# Designing an antibody Fv against a Helicobacter pylori regulator

Our target was a winged helix family transcriptional regulator from Helicobacter pylori.

Target sequence: MNVKGKKEILAPKTAQLLEYFLEHKGQIISSQALENNLWEQAIDDSTLRTYIKVLRKLLGKDCIETHKGVGYRFNPL

Starting VH and VL, each numbered sequentially along its chain: VH: EVQLVESGGGLVQPGGSLRLSCAASGFTISYLQMHWVRQSPGKGLEWVARILPIASVARYADSVKGRFTISADTSKNTAYLQMNSLRAEDTAIYYCSRAMDMDVIVLQYWGQGTLVTVSS VL: DIQMTQSPILLSASVGDRVTITCRASQDIDDDLAWYQQRTNGSPRLLIYSASNLLSGVPSRFSGSRSGTDFTLTISSLQPEDEADYYCQQYDSDRWTFGAGTKVEIK

Here is the predicted structure of the unmutated complex.
């Protein structure tokens, strides 16, 4: 066992968000669903937008679509 | 200890193909961006491609798009660069590099490089 | 693609000198700028990320700063082991780009 514990046992919020998108490829996921499934307490939309910005840098800016007033869709093409 | 070891470099004629490997140890590549960066006397350091292995999402420099393919095999903890339709200007030392962290994507870890020479 | 214009191309200085290398981005890149050192026959080594954050284990004589699209790497007191090539690199866009490099020589 090496540094796996930090990355594989501890699932930082960015990894959790990515995994949720991978499980729901091509689906529009509402902002509220993302927030409710990944945070145990209420957060504001600006917190979610910060993580979406991080994921866009990781994946490429066109991999996560914004559906204004609704939510986001992961299309990894 | 994080280690990256490149292999697969060599001499190839224009129009030929090579596949580079980057064997990773000391960490699991799944959630960490893996990159190829090349260096030639005429162009210095040039970013070539990146992949996020768990998502299989890749990006490429314009100079190699359509000719090079970056990939990862998480079961072997290894990243690859398939280079097709090679040209003389692709001659370089090719480095494998890993992002510092999932959230901080600067290139902290580098291999020793492998030399690719494209010449008649 | 974002161009990174690095200057000077060659810098010759004495041990103990303050050395400054600059890098200008062709558009706003926020703080998404890194500095790398490469010694002869070595691989690149990350020194600074996010324009001004010194990587752990890098000597404190290295520092980075930003003014708009102008970025600066400073070595406060040049040491013999600092003889190397130095590169800036933006990671703001999907396609990352490096500056052309600065060779620092000890005279």
């Amino acid at each position: 066992m090496n540094v796996k514990g930090k990355k594989e046992i501890l699932a930082p919020k960015t990894a959790q968000l990515l995994e949720y998108f991978l499980e729901h490829k091509g689906q529009i996921i509402s902002s509220q669903a993302l927030e409710n499934n990944l945070w145990e307490q209420a957060i504001d939309d600006s917190t979610l937008r910060t993580y979406i910005k991080v994921l866009r840098k990781l994946l490429g800016k066109d991999c996560i679509e914004t559906h204004k007033g609704v939510g986001y869709r992961f299309n990894p093409l | 200890e994080v280690q990256l070891v490149e292999s697969g470099g060599g001499l190839v004629q224009p129009g030929g193909s090579l596949r580079l490997s980057c064997a990773a140890s000391g960490f699991t590549i799944s959630y960490l961006q893996m990159h190829w960066v090349r260096q030639s006397p005429g162009k210095g350091l040039e970013w070539v491609a990146r992949i996020l292995p768990i998502a299989s999402v890749a990006r490429y420099a314009d100079s190699v798009k359509g000719r090079f393919t970056i990939s990862a095999d998480t079961s072997k903890n290894t990243a690859y660069l398939q280079m097709n339709s090679l040209r003389a200007e692709d001659t370089a030392i090719y480095y494998c590099s890993r992002a510092m962290d999932m959230d901080v994507i600067v290139l902290q870890y580098w291999g020793q490089g492998t030399l690719v020479t494209v010449s008649s | 693609d974002i161009q990174m214009t690095q200057s000077p191309i060659l810098l010759s200085a004495s041990v103990g000198d303050r050395v400054t290398i600059t890098c200008r981005a062709s558009q706003d890149i926020d703080d998404d700028l890194a500095w790398y050192q490469q010694r002869t026959n070595g691989s690149p080594r990350l020194l600074i990320y996010s324009a001004s954050n010194l990587l752990s284990g890098v000597p404190s004589r290295f520092s980075g700063s930003r003014s708009g699209t102008d970025f600066t790497l400073t070595i406060s007191s040049l040491q013999p082991e600092d003889e190397a090539d130095y590169y800036c690199q933006q990671y703001d866009s999907d396609r990352w780009t490096f500056g052309a490099g600065t060779k620092v020589e000890i005279k």

All the structures and binding effects we will discuss were predicted by computation, and none was measured.

## The loops facing the target helices

From what the model said, our first mutation, VH I105P, likely had no effect on binding. In CDR-H3, the isoleucine had rested against target K57, while proline found no lasting partner. That contact seemed dispensable, and the starting design remained the baseline, meaning the best design so far.

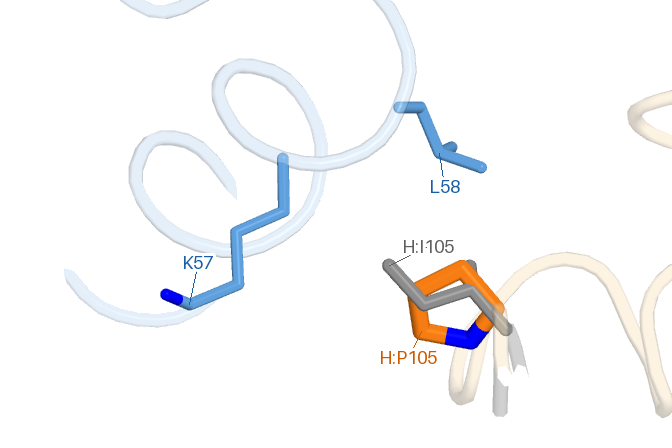
VH I105P near target K57 and L58, with the old side chain in gray, the new one in orange and target residues in blue. Dashes in these pictures mark polar contacts in a single prediction; the text goes by what most predictions agree on, which may be fewer bonds.

Carrying VH I54L, the binder was predicted to be unchanged in binding. This CDR-H2 residue had touched target L22, and leucine reached target L18 as well, but VH Y31 lost its own contact with L18. Perhaps one hydrophobic contact simply replaced another. The baseline kept isoleucine.

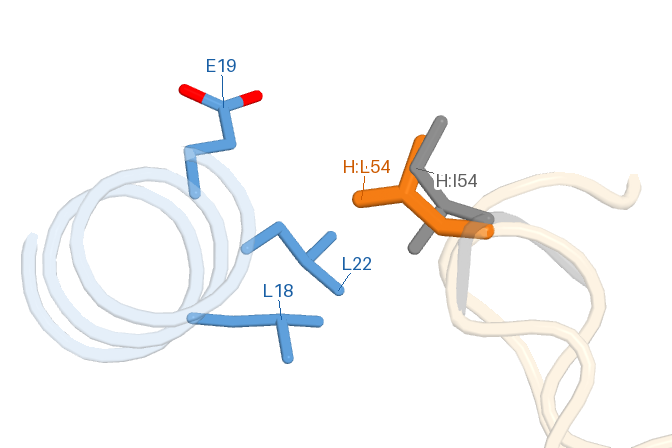
VH I54L beside target L18, E19 and L22.

Binding-wise, the VH I105M + VL D94E variant was predicted to be impaired. Methionine added target L58 to the existing K57 contact. In CDR-L3, glutamate still lay against target G60 but lost aspartate's hydrogen bond to the target K61 backbone. The longer acid may have fitted poorly, although we cannot separate the two mutations. Neither was kept.

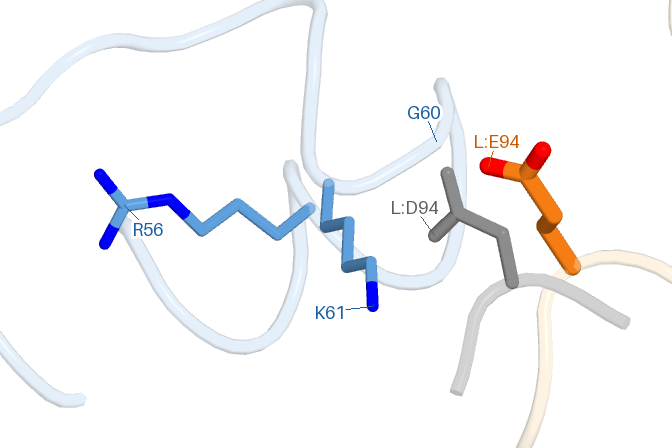
VL D94E beside target R56, G60 and K61.

With VH L52N, computed binding came out weaker than for the baseline. Asparagine still touched target L59 from CDR-H2, but a polar amide was probably a poor partner for that leucine. Elsewhere, VH Y31 lost target L18, and VH R59 lost its hydrogen bond to the target L59 backbone. Leucine stayed.

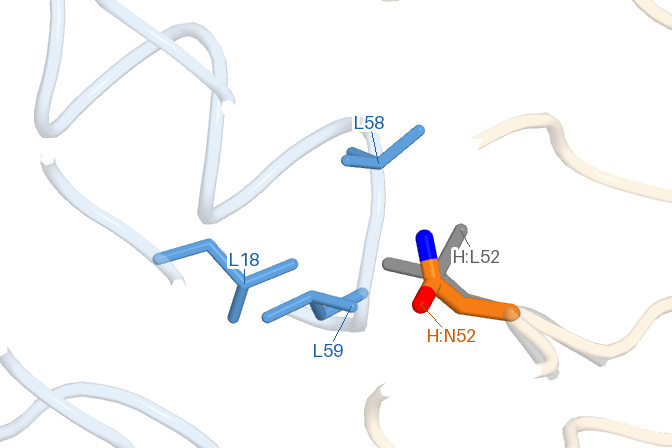
VH L52N with target L18, L58 and L59.

With VH D103Q, the predicted affinity for the target rose. This CDR-H3 aspartate had hydrogen-bonded to target T14, whereas glutamine only grazed T14 and V54. VL D92 gained a backbone hydrogen bond to target K61, yet VH M102 let go of target L18 and L58. Removing a charge beside a largely nonpolar surface may have helped, but the contacts offered no clear explanation. This variant became the baseline.

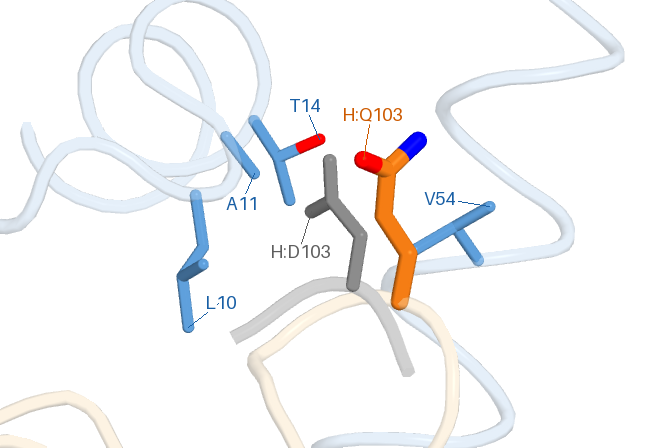
VH D103Q near target L10, A11, T14 and V54.

## CDR-L3 and the surrounding loops

The modeled complex suggested that VL D94G greatly loosened binding. Aspartate had sat against target G60 and hydrogen-bonded to the K61 backbone, and glycine did neither. VH Q33 and VH R50 also lost hydrogen bonds to the target K57 backbone. Glycine probably removed an anchor and made CDR-L3 more flexible, and it was not carried forward.

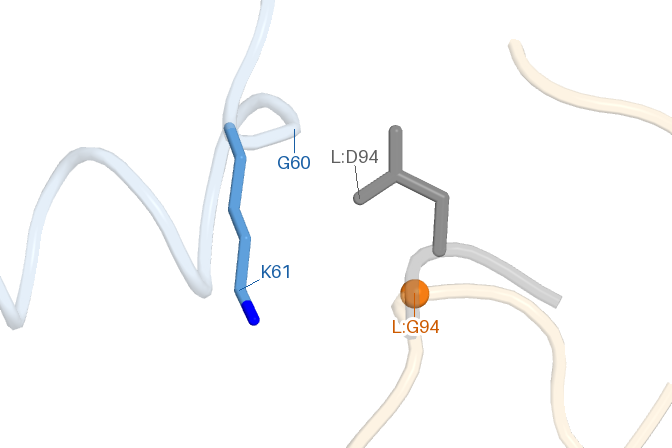
VL D94G facing target G60 and K61.

According to the model, VH Y31L + VL Y91F likely diminished binding by a wide margin. In CDR-H1, tyrosine had covered target A15, L18 and E19 and hydrogen-bonded to E19, while leucine reached only A15. In CDR-L3, phenylalanine gave up a glancing contact with target K57, and neighboring VL D92 lost its salt bridge to that lysine. Losing the broad CDR-H1 ring was a plausible cause, but either mutation could have contributed. Both tyrosines stayed.

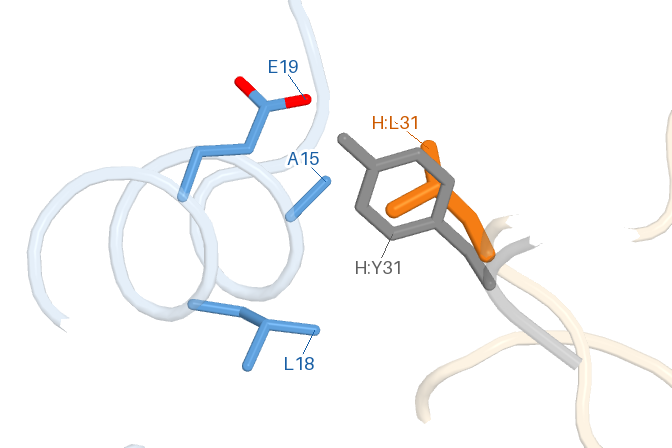
VH Y31L beside target A15, L18 and E19.

Carrying VL D94N, the binder was severely impaired in predicted binding. Here the local contacts did not explain the result. Asparagine kept the contact with target G60 and the hydrogen bond to the K61 backbone, and even added a hydrogen bond to target D62, though VH Q33 lost its bond to the target K57 backbone. Since the two side chains are so similar in shape, we might infer that the negative charge mattered near target K57 and K61. The baseline kept aspartate.

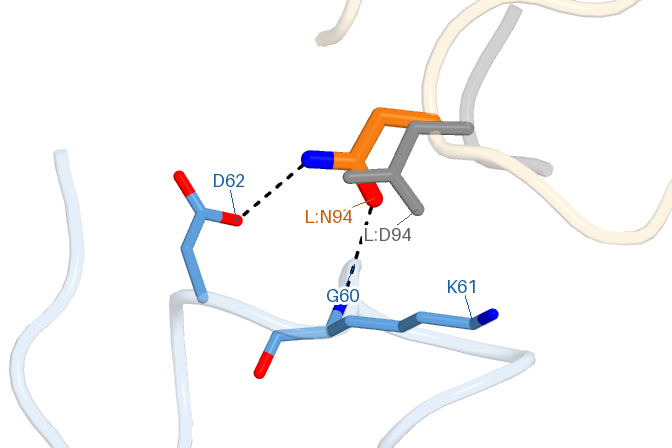
VL D94N with target G60, K61 and D62.

As for binding, the VH D101A variant was modeled as impaired and was set aside. Neither residue held a stable contact with the target from this CDR-H3 position. VH M102 and VH Q103 gained some packing, but VH Q33 and VH R50 lost their hydrogen bonds to the target K57 backbone. The aspartate may have acted indirectly, through loop shape or overall charge.

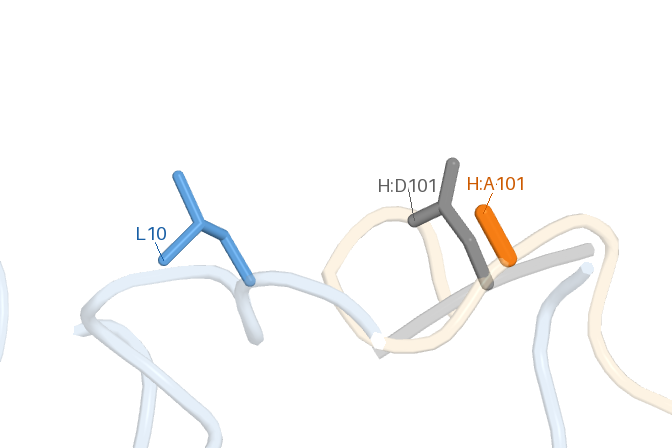
VH D101A with target L10.

With VL D92H + VL D94N, predicted binding came out far weaker than for the baseline. VL D92 had formed salt bridges with target K57 and K61, plus a backbone hydrogen bond to K61, and histidine kept none of them. The asparagine merely brushed target G60, K61 and D62. Stripping acids from a loop facing lysines was probably costly, but VL D94N had been damaging alone, so histidine's share remained unknown. The pair was dropped.

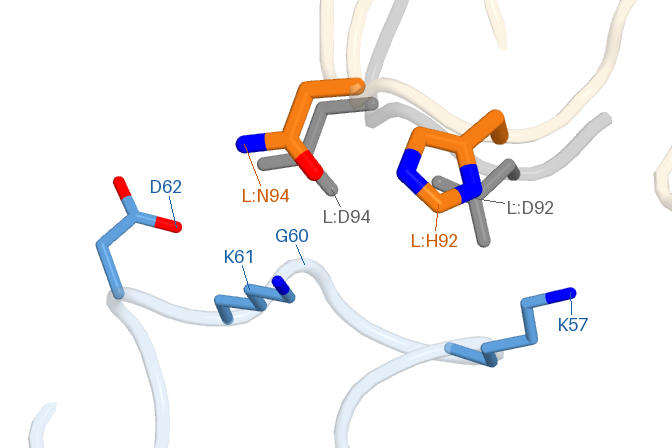
VL D92H + VL D94N opposite target K57, G60, K61 and D62.

## Along CDR-H2 and CDR-L3

With VH V57I + VL D92E, the computed affinity rose. In CDR-H2, valine had touched target L59 and C63, and isoleucine, one carbon larger, extended that reach to F74 and P76. In CDR-L3, glutamate kept the salt bridge and backbone hydrogen bond to target K61 but gave up the bridge to K57. Fuller coverage of a hydrophobic patch was an attractive explanation, though neither mutation was tested alone. Both entered the baseline.

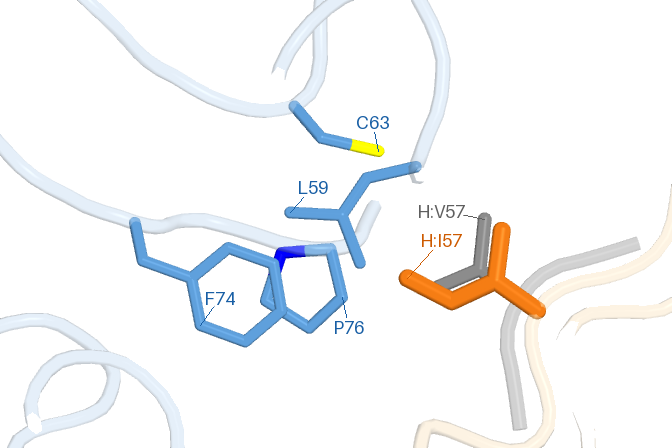
VH V57I beside target L59, C63, F74 and P76.

The modeled complex suggested that VL R95T + VL W96Y tightened binding to the target. Neither CDR-L3 position engaged the target consistently, before or after, so direct contacts could not account for it. Smaller side chains might have let the loop settle, or removing arginine might have suited the target's lysines. This variant became the new baseline.

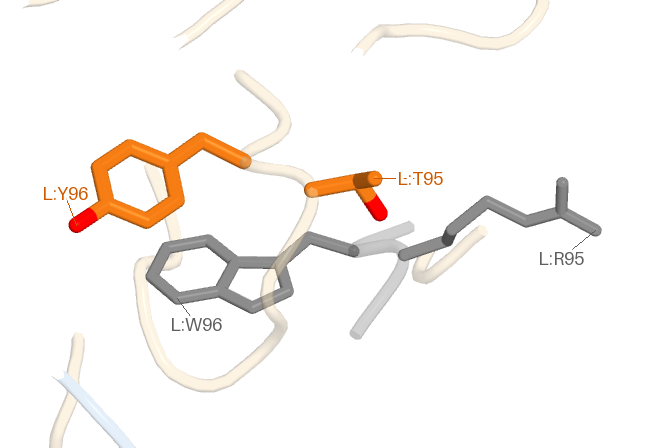
VL R95T + VL W96Y, with no target residue near enough to be drawn.

From what the model said, VH L32Y + VH A55W likely diminished binding sharply. VH position 32 had no persistent target contact either way. In CDR-H2, alanine had skimmed target L22 and L59, whereas tryptophan lay across A15, L18 and E19. The binder shifted on the target, and VH Y31 lost target L18 and E19 and touched P12 instead. The bulky ring appeared to compete for the tyrosine's site, though its partner mutation may have played a part. Neither was kept.

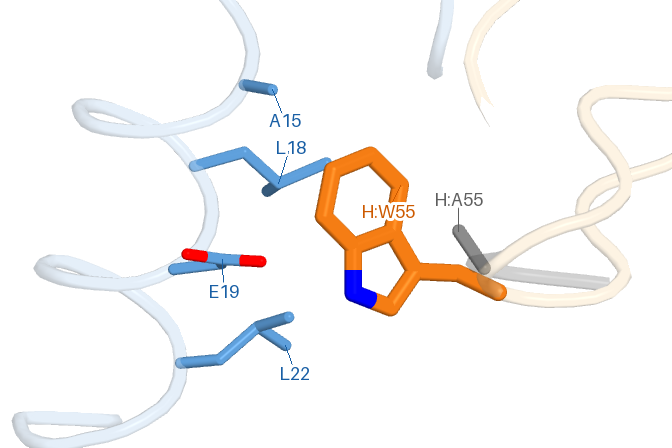
VH A55W near target A15, L18, E19 and L22, with the old binder laid onto the new pose.

## CDR-H3 and the edges of the interface

Carrying VH D101M, the binder was predicted to bind less well than the baseline. Like aspartate, methionine made no regular contact with the target, and the only contact lost was the packing of VL D94 against target K61. As with alanine, a nonpolar replacement seemed to remove some indirect contribution. Aspartate stayed.

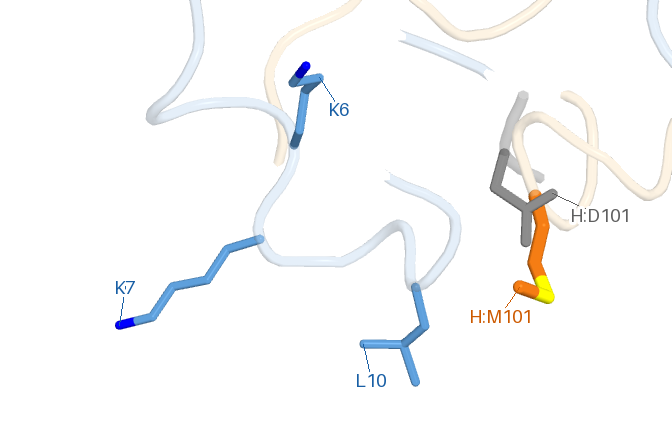
VH D101M with target K6, K7 and L10.

In predicted binding, the VH D101Q + VL D32N variant was heavily impaired. The model could not place the binder reliably, so we had no new contacts to interpret. In the baseline, VL D32 of CDR-L1 had formed a salt bridge with target K57, which a neutral amide cannot do, and VH D101 had already been sensitive to replacement. Either lost charge could have mattered, and both acids were retained.

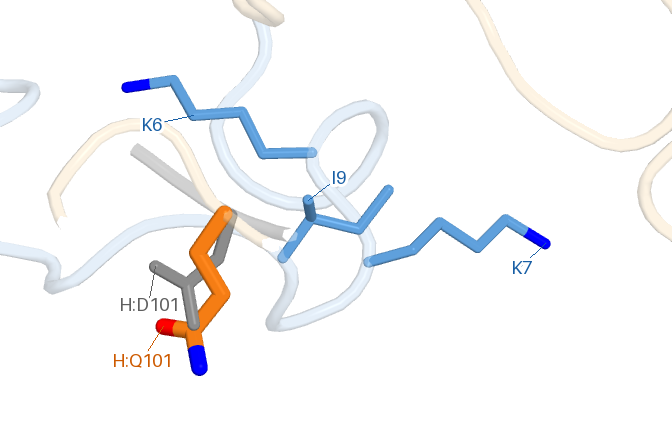
VH D101Q with target K6, K7 and I9.

With VH Q103D + VL L55A, modeled binding came out about equal to the baseline. By now the glutamine hydrogen-bonded to target T14 and leaned on V54, and aspartate did the same. VL position 55, in CDR-L2, had no settled target partner in either form. Glutamine's earlier advantage may have depended on its surroundings, or the alanine may have offset its loss. The baseline did not change.

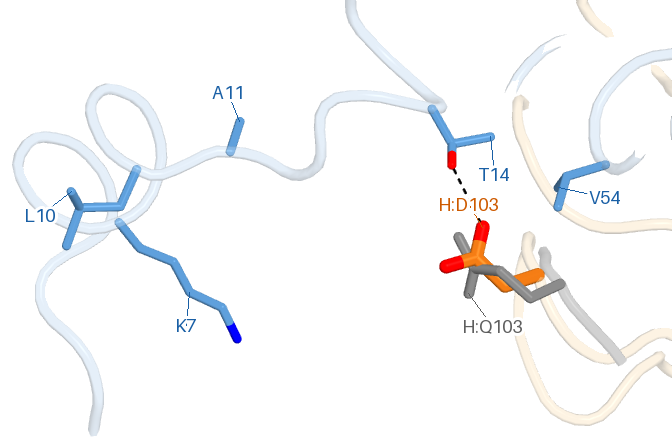
VH Q103D near target K7, L10, A11, T14 and V54.

With VH Y31F + VL D30Y, the expected affinity stayed where it was. Phenylalanine covered target A15, L18 and E19 as tyrosine had, without the hydrogen bond to E19. In CDR-L1, the new tyrosine lost aspartate's faint contact with target K53. Set beside the earlier leucine variant, this suggested that the ring at VH position 31 mattered more than its hydroxyl, though both variants carried a second mutation. The pair was not adopted.

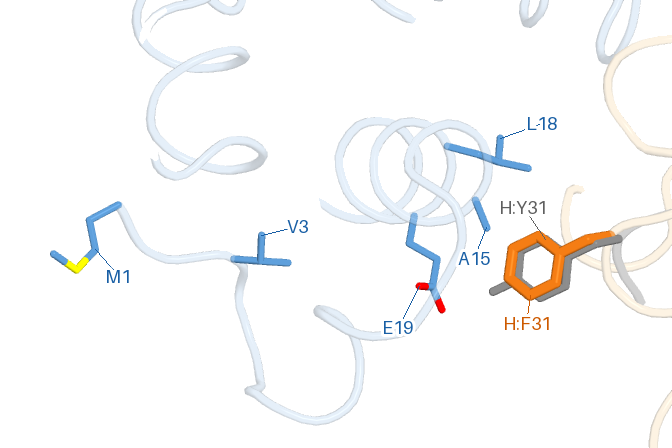
VH Y31F with target M1, V3, A15, L18 and E19.

The modeled complex suggested that VH I105L did not change binding. Leucine kept isoleucine's contact with target K57 and added L58. Proline had earlier lost the K57 contact at no apparent cost, so packing here seemed to count for little. The baseline kept isoleucine.

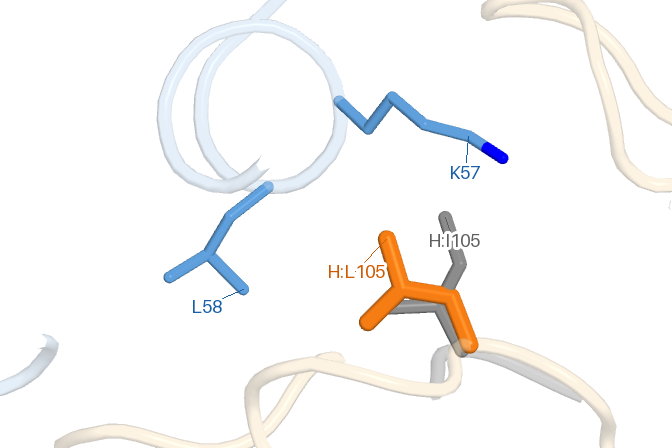
VH I105L beside target K57 and L58, with the old binder laid onto the new pose.

## The whole interface

The best design overall carried VH V57I + VH D103Q + VL D92E + VL R95T + VL W96Y. It was predicted to bind far better than the starting design, and its interface was modeled with confidence.

Final sequences: VH: EVQLVESGGGLVQPGGSLRLSCAASGFTISYLQMHWVRQSPGKGLEWVARILPIASIARYADSVKGRFTISADTSKNTAYLQMNSLRAEDTAIYYCSRAMDMQVIVLQYWGQGTLVTVSS VL: DIQMTQSPILLSASVGDRVTITCRASQDIDDDLAWYQQRTNGSPRLLIYSASNLLSGVPSRFSGSRSGTDFTLTISSLQPEDEADYYCQQYESDTYTFGAGTKVEIK

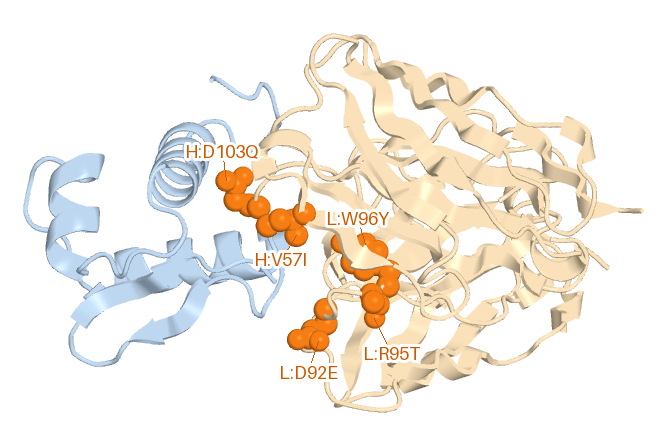
The whole final complex, with the target in pale blue, the binder in pale orange and the side chains that differ from the start as orange spheres.

So what did this target want from a binder? On the VH side, the predictions favored well-sized hydrophobic side chains. An aromatic ring at VH 31 covered target A15, L18 and E19, leucine at VH 52 met target L58 and L59, and either isoleucine or leucine at VH 54 met target L22. Isoleucine at VH 57, which arrived with a second mutation, reached target F74 and P76. VH M102 added packing and VH Q33 hydrogen-bonded to the target backbone, though neither was varied. At VH 103, a polar residue suited target T14, with glutamine favored in one setting, while VH 105 was tolerant.

On the VL side, the predictions favored acids facing the target's lysines: VL D32 at target K57, an acid at VL 92 by target K61 and, most clearly, aspartate at VL 94 against target G60 and the K61 backbone, despite the like charge of nearby target D62. They also favored VH D101 and the pairing of VL T95 with VL Y96, none of which held a steady target contact.

The predictions argued against neutralizing those acids and against a polar amide at VH 52. Less certainly, because the mutations came in pairs, they also argued against losing the ring at VH 31, lengthening the acid at VL 94 and placing a bulky side chain at VH 55.